# Mutating a minibinder against general stress protein 13 from Bacillales

Target sequence: MSEYKVGDVVTGKVTGIQAYGAFVALDEHTQGLVHISEITHGFVKDIHDFLELEQEVKVRILDIDSEANKISLSIRATEENNHTTSKRNQHAMMEKKIMVSIH

Starting binder: LLSKKEKRRLKRATKRVFRLALRKLRREFKDKGLSKEEKITYITNYILGYLMGANKPPSENSPYYNEKFREVERLARELAEKEFQ

Structure prediction before any mutation:
């Protein structure tokens, strides 16, 4: 049962925090790492300011490397898809420009 | 222990990721008032996560993996300290 694919958004639980990233369990047998650059859009001085053990977080799967036994996750990428007002405003403006330009 | 060949590969990889980390720091956090220490720490952790990130904590990894981790950490810190000196 290979359930995870690149691009999937799943809810996981923080099982470990290191200076370079956070380990997030996707299920009883599957874990990945959220790189420090993928925690949030802003600067991360200390991951503990943003996450704590046992916290449930939404993550997007960025990459699955079966040979390295490595799953790369992003919390930041779920924020871009779900929560950005400026992305929505920027998108609307871009749509207007495209309609004018392509014709 | 790490061979000379492996150390050379780690050094080249570390330098490549250092450029990515530095570009990201400059582009996204320009004029944020970051201290020298904050910049060095960010770059070092960026490189460590990028090159040595695995599905499990370092304590669950082999002595060989841990040796690679420490070598990358040392190289990354050296590069960052030189850059922000």
């Amino acid at each position: 049962m290979s359930e995870y694919k690149v691009g999937d958004v799943v809810t996981g639980k923080v099982t470990g925090i290191q200076a370079y990233g956070a380990f997030v369990a996707l299920d009883e047998h599957t874990q990945g790492l959220v790189h420090i650059s993928e925690i949030t859009h802003g600067f991360v001085k200390d991951i503990h300011d943003f996450l704590e053990l046992e916290q449930e977080v939404k993550v997007r799967i960025l990459d699955i490397d079966s040979e390295a036994n490595k799953i790369s996750l992003s919390i930041r990428a779920t924020e871009e898809n779900n929560h950005t007002t400026s992305k929505r405003n920027q998108h609307a403006m871009m749509e207007k420009k495209i309609m004018v330009s392509i014709h | 222990l790490l061979s000379k060949k492996e150390k050379r590969r780690l050094k080249r990889a570390t330098k490549r990721v250092f450029r990515l980390a530095l570009r990201k720091l400059r582009r996204e956090f320009k004029d944020k008032g970051l201290s020298k220490e904050e910049k060095i720490t960010y770059i070092t952790n960026y490189i460590l996560g990028y090159l040595m990130g695995a599905n499990k904590p370092p304590s669950e990894n082999s002595p060989y993996y841990n040796e690679k981790f420490r070598e990358v950490e040392r190289l990354a810190r050296e590069l960052a300290e030189k850059e922000f000196q």

Nothing here was measured in a laboratory: both the structures and the effect of each mutation are computed predictions.

## Design 1

Tyr50Asp changes a residue in the binder's second helix that makes backbone hydrogen bonds with the target's His35 and Lys70. The mutation is predicted to be tolerated, and the starting binder remains the reference. Asp50 keeps the Lys70 bond and loses the one to His35, so the aromatic ring seems dispensable.

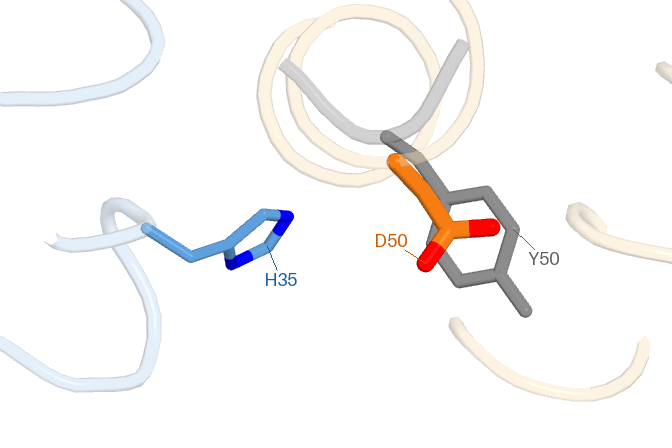
Tyr50Asp near His35, with the old side chain in gray, the new one in orange and target residues in blue. Throughout, dashed lines are the polar contacts of just the one model drawn; the discussion ignores those that don't recur across predictions.

## Design 2

Tyr50Asp+Ala54Ser+Lys56Asn adds two loop mutations to that substitution. Ala54 grazes the target's Phe23 and Leu33, and Lys56 its Phe23 and Gln31. The combination is predicted to be advantageous and becomes the reference. Ser54 now also brushes the target's Asn69 and Lys70, and Asn56 brushes Asn69. Since Asp50 alone made little difference, one or both loop mutations probably contribute, perhaps because small polar side chains suit this polar patch.

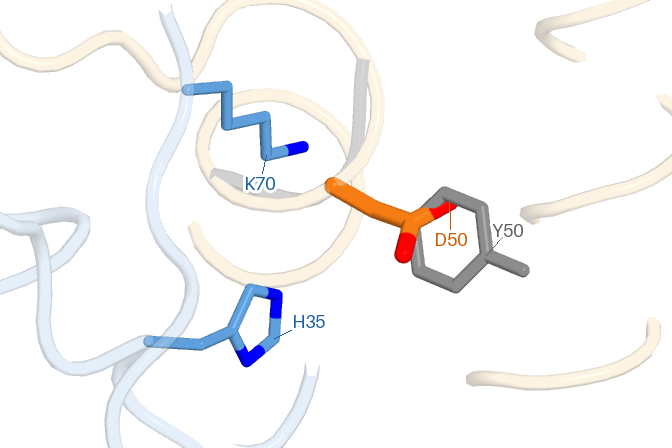
Tyr50Asp beside the target's His35 and Lys70.

## Design 3

Tyr42Asp+Pro57Gly replaces two rings: Tyr42, in helix 2, rests against the target's Phe43, and the loop residue Pro57 against its Phe23. This pair is predicted to be severely damaging. Asp42 still reaches Phe43, but Gly57 only skims Phe23, and binder Asp50 loses its bond to Lys70. A carboxylate is a poor partner for a phenyl ring, and glycine may loosen the loop; either could be responsible.

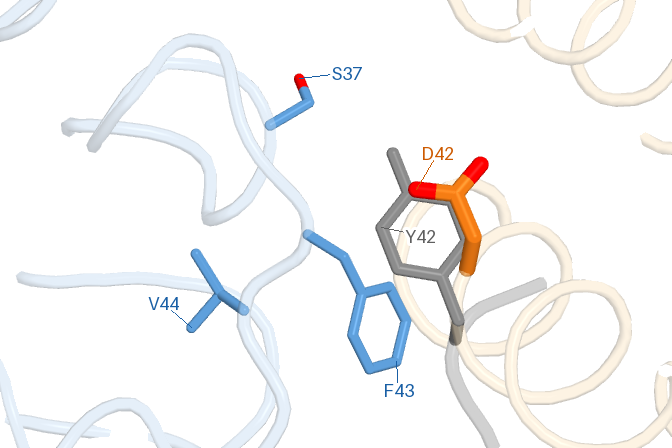
Tyr42Asp with the target's Ser37, Phe43 and Val44.

## Design 4

Pro57Glu+Lys82Arg alters the proline on the target's Phe23 and a helix 3 lysine with no stable target contact. The prediction is that both together are tolerated, leaving design 2 as the reference. Glu57 still lies against Phe23 and adds a hydrogen bond to the target's Gln18, while Arg82 stays clear. Proline itself is apparently not required here.

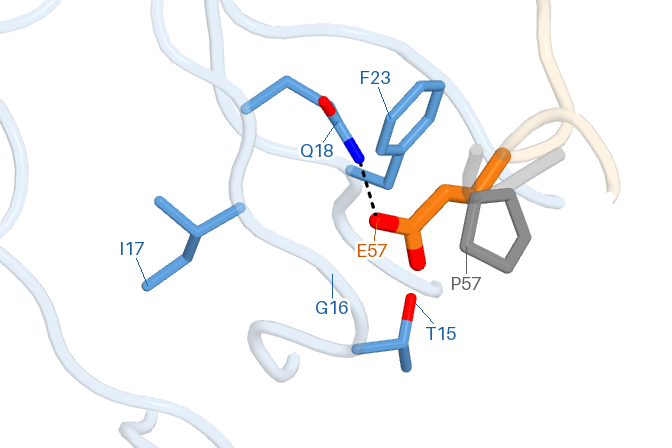
Pro57Glu, with the old binder overlaid on the new pose, near the target's Ile17, Gln18 and Phe23.

## Design 5

Lys30Arg affects a residue in the loop after helix 1 that has no lasting contact with the target. It is predicted to be tolerated and is not carried forward. The arginine preserves the charge and likewise finds no partner.

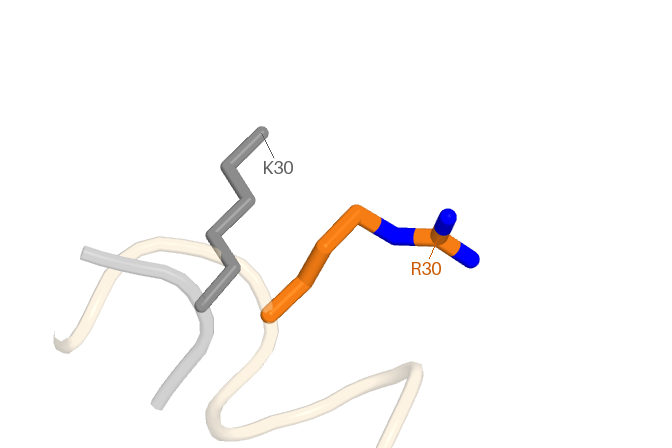
Lys30Arg, with no target residue close enough to draw.

## Design 6

In Leu34Asn+Glu38Arg+Pro58Val, all three original residues touch the target: loop residue Leu34 leans on Phe43, Glu38 of helix 2 forms a salt bridge with Lys45, and loop residue Pro58 meets Gln18. The predicted effect is strongly damaging. The binder cannot be placed reliably, so the new contacts are unknown. Putting arginine opposite Lys45 is a plausible cause, but the other mutations may share the blame.

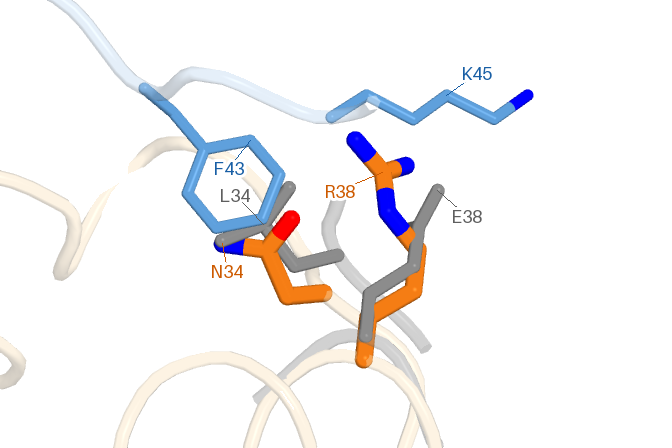
Glu38Arg and Leu34Asn near the target's Phe43 and Lys45.

## Design 7

Glu78Arg reverses a charge on helix 3, at a position with no persistent target contact. This is predicted to be tolerated, and the reference stands. Arg78 also stays off the target, which probably explains why its charge matters little, although elsewhere binder Lys24 picks up a salt bridge with the target's Glu38.

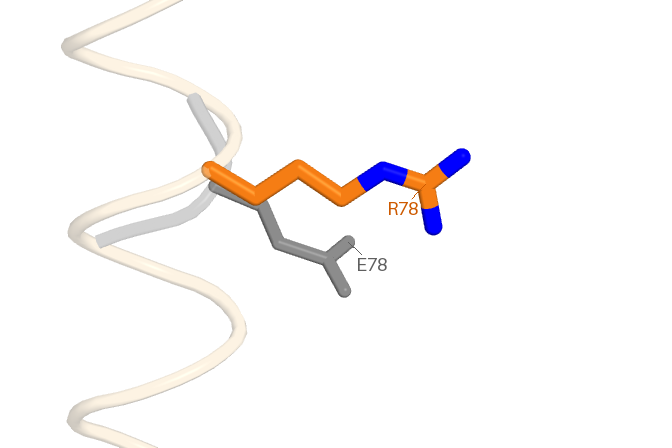
Glu78Arg, with no target residue within drawing range.

## Design 8

Lys32Glu+Asn55Ser changes two loop residues. Lys32 makes no regular target contact, whereas Asn55 nestles among the target's Gln31, Asn69, Lys70 and Ile71 in a web of hydrogen bonds. The pair is predicted to be tolerated, though it is not kept. Glu32 remains unengaged. Ser55 gives up the packing but hydrogen-bonds to the backbone of Gln31, Asn69 and Ile71, suggesting that a small polar group suffices.

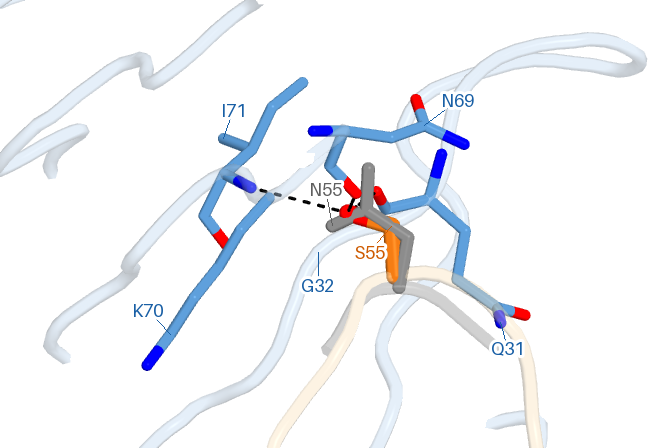
Asn55Ser among the target's Gln31, Gly32, Asn69, Lys70 and Ile71.

## Design 9

Glu28Lys+Leu48Met replaces the helix 1 glutamate that pairs with the target's Arg76 and the helix 2 leucine that sits against its Tyr20. Together they are predicted to be highly damaging. Met48 retains the Tyr20 contact, but Lys28 puts a positive charge beside Arg76, and binder Asn55 loses some bonding to Asn69. Turning attraction into repulsion is the likeliest explanation, though it is not tested alone.

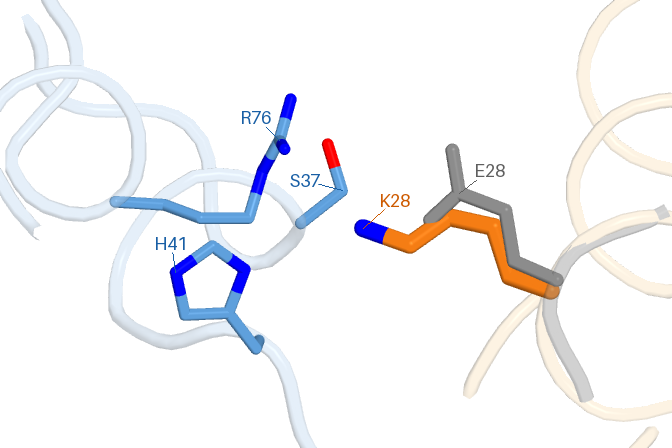
Glu28Lys, with the old binder overlaid on the new pose, near the target's Ser37, His41 and Arg76.

## Design 10

Phe29Ser+Leu34Tyr+Glu38Tyr reworks the cluster facing one target loop, where binder Phe29 covers Gly42 and Phe43, Leu34 touches Phe43, and Glu38 pairs with Lys45. Heavy damage is predicted, and no trustworthy binding arrangement emerges. Losing an aromatic contact and a salt bridge, while adding bulk, may be more than this patch can absorb.

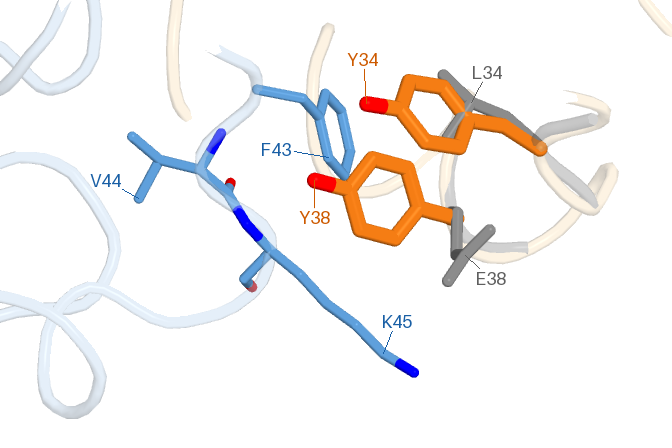
Glu38Tyr and Leu34Tyr, overlaid on the earlier design's pose, with the target's Phe43, Val44 and Lys45.

## Design 11

Asn45Phe+Asn55Trp puts aromatics in place of helix 2's Asn45, which contacts the target's Ala19 and Tyr20, and the extensively hydrogen-bonded Asn55. The design is predicted to be very damaging. Phe45 keeps its neighbors and reaches the target's His35 and Ile36, but Trp55 loses the bonds to Asn69 and Ile71. Because serine maintained bonds to both and was tolerated, tryptophan is the stronger suspect, although Phe45 is not cleared.

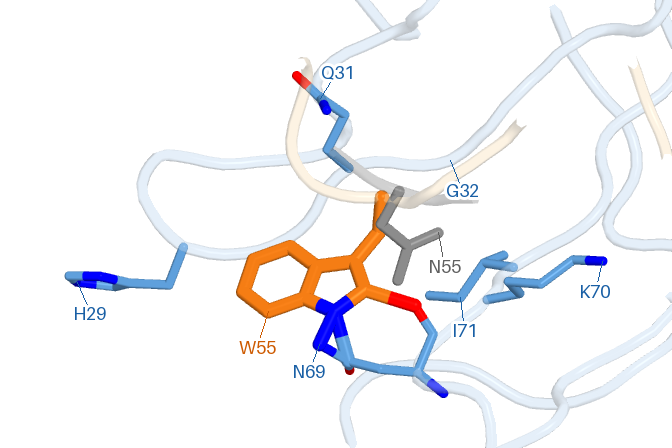
Asn55Trp with target residues including Gln31, Asn69, Lys70 and Ile71.

## Design 12

Leu34His+Gly53Glu changes the leucine on the target's Phe43 and a loop glycine lying just within reach of its Leu33 and Lys70. These mutations are predicted to be advantageous together, giving a new reference. His34 stays on Phe43, which binder Leu25 and Glu38 now also contact, so the ring may help organize that cluster. Glu53 has no steady partner, and binder Asn55 loses its backbone-to-backbone bond with Asn69.

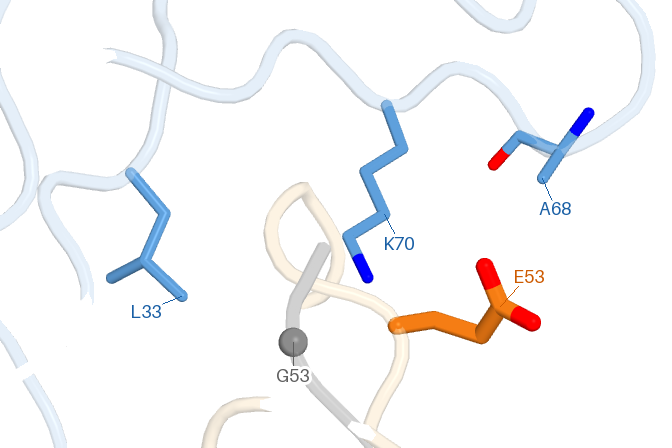
Gly53Glu near the target's Leu33, Ala68 and Lys70.

## Design 13

Phe29Tyr+Glu53Lys+Tyr65Leu alters the ring over the target's Gly42 and Phe43, the unpartnered Glu53, and a helix 3 tyrosine that hydrogen-bonds to the target's Tyr20 in this reference. The set is predicted to be damaging and is dropped. Tyr29 keeps its packing and adds a bond to the Gly42 backbone, Lys53 comes near the target's Ala68 and Lys70, and Leu65 loses contact. Charge repulsion or the missing tyrosine could outweigh the new bond.

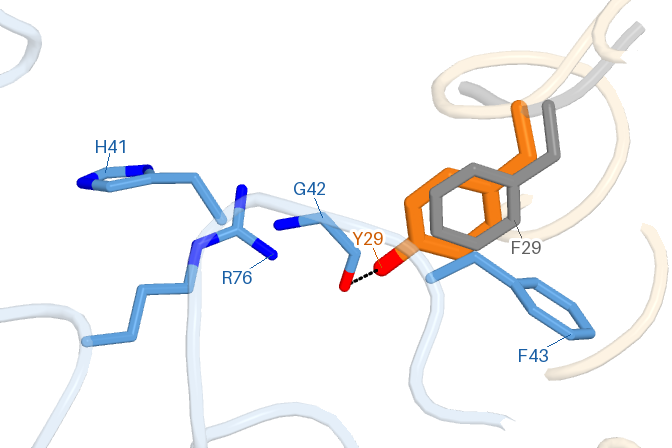
Phe29Tyr beside the target's His41, Gly42, Phe43 and Arg76.

## Design 14

Lys30Arg returns on the newer reference, where Lys30 still has no stable target contact. Once more it is predicted to be tolerated and is not retained. Arg30 stays out of the interface, consistent with this position having little role in recognition.

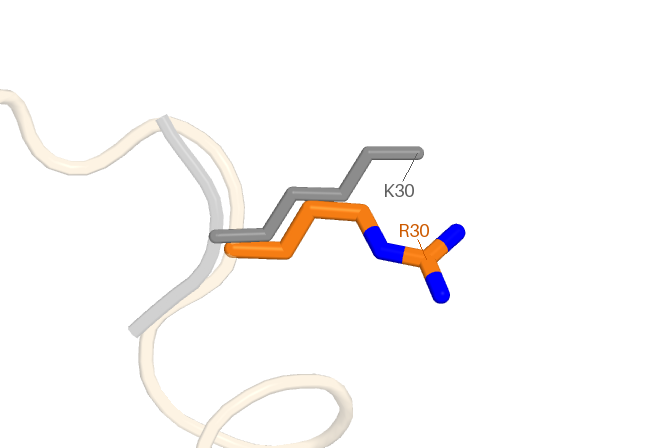
Lys30Arg, again with no target residue near enough to show.

## Design 15

Glu53Gly restores the original glycine in place of a glutamate that holds no target residue. The reversion is predicted to be advantageous and becomes the reference. Gly53 sits lightly against the target's Tyr20, Leu33 and Lys70, and binder Asn55 regains its backbone-to-backbone bond with Asn69, although Tyr65 loses its bond to Tyr20. Glycine probably lets the loop settle closer. This binder differs from design 2 only by His34, which therefore appears to account for the gain in design 12.

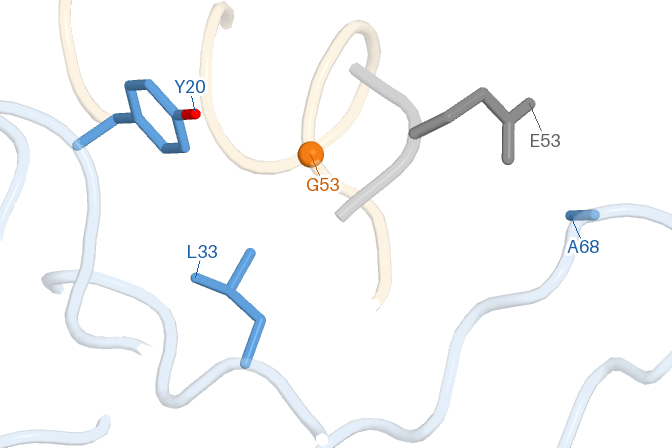
Glu53Gly with the target's Tyr20, Leu33 and Ala68.

## Design 16

Lys4Leu changes a residue early in helix 1 that does not engage the target. The swap is predicted to be tolerated, so design 15 stays the reference. Leu4 is equally uninvolved, presumably too distant for its hydrophobicity to count.

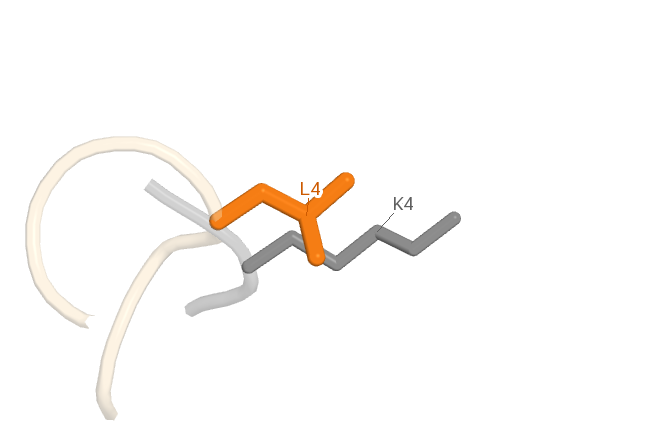
Lys4Leu, with no target residue close enough to appear.

## Design 17

Arg27Glu+Lys30Arg+His34Leu combines mutations at two noncontacting positions, in helix 1 and the following loop, with removal of the histidine on the target's Phe43. The result is predicted to be damaging. Leu34 still touches Phe43, but binder Glu38 loses its salt bridge to Lys45, and Lys24 leaves the target's Ser37. This fits a preference for histidine at 34, though Glu27 may contribute.

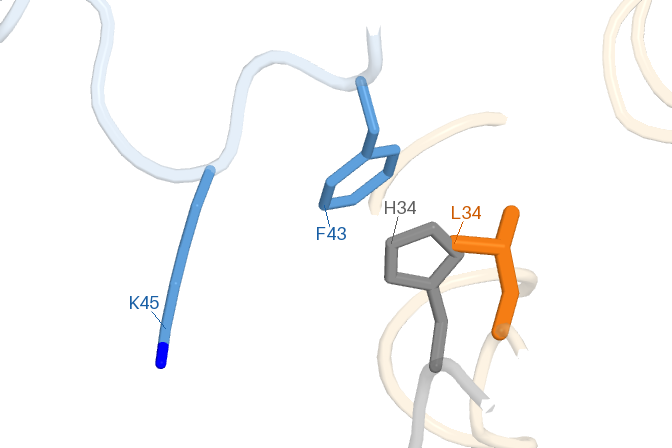
His34Leu near the target's Phe43 and Lys45.

## What the target asks of a binder

Design 15 is the best overall, carrying Leu34His+Tyr50Asp+Ala54Ser+Lys56Asn. Its interface is modelled with confidence and is predicted to be far better than the starting one.

Its sequence: LLSKKEKRRLKRATKRVFRLALRKLRREFKDKGHSKEEKITYITNYILGDLMGSNNPPSENSPYYNEKFREVERLARELAEKEFQ

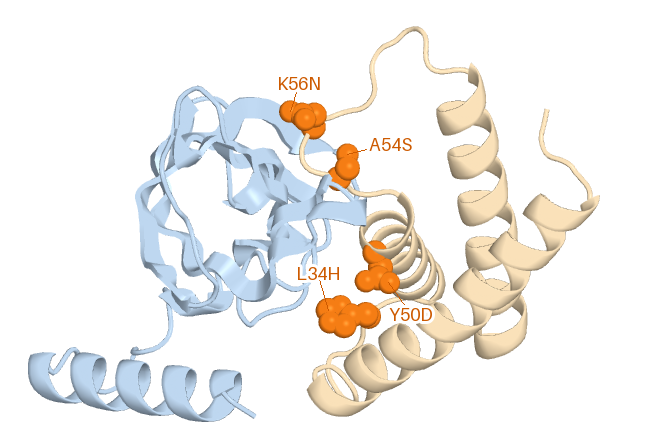
The final complex, with the target in pale blue, the binder in pale orange and side chains that differ from the start as orange spheres.

The predictions favor surrounding the target's Phe43 with rings and nonpolar groups: binder Leu25, Phe29, Tyr42 and particularly His34. They also favor acids at binder positions 28 and 38, opposite the target's Arg76 and Lys45. Binder Asn45, Leu48 and Phe69 cover the target's Tyr20, and Tyr46 lies against its His35 and Ser37, though none of these is tested alone.

In the loop after helix 2, the preference is for glycine at 53 and a small hydrogen-bonding residue, asparagine or serine, at 55 to engage the target's Gln31, Asn69 and Ile71. Ser54 and Asn56 are favored alongside Asp50, and either proline or glutamate at 57 can cover the target's Phe23.

The predictions argue against charged residues at 53 and, with less certainty because they come from combined mutations, against positive charge at 28 or 38, bulk at 55, and stripping side-chain packing from the target's Phe43 and Phe23. The mutations tried at binder positions 4, 30 and 78, away from the interface, offer no predicted gain.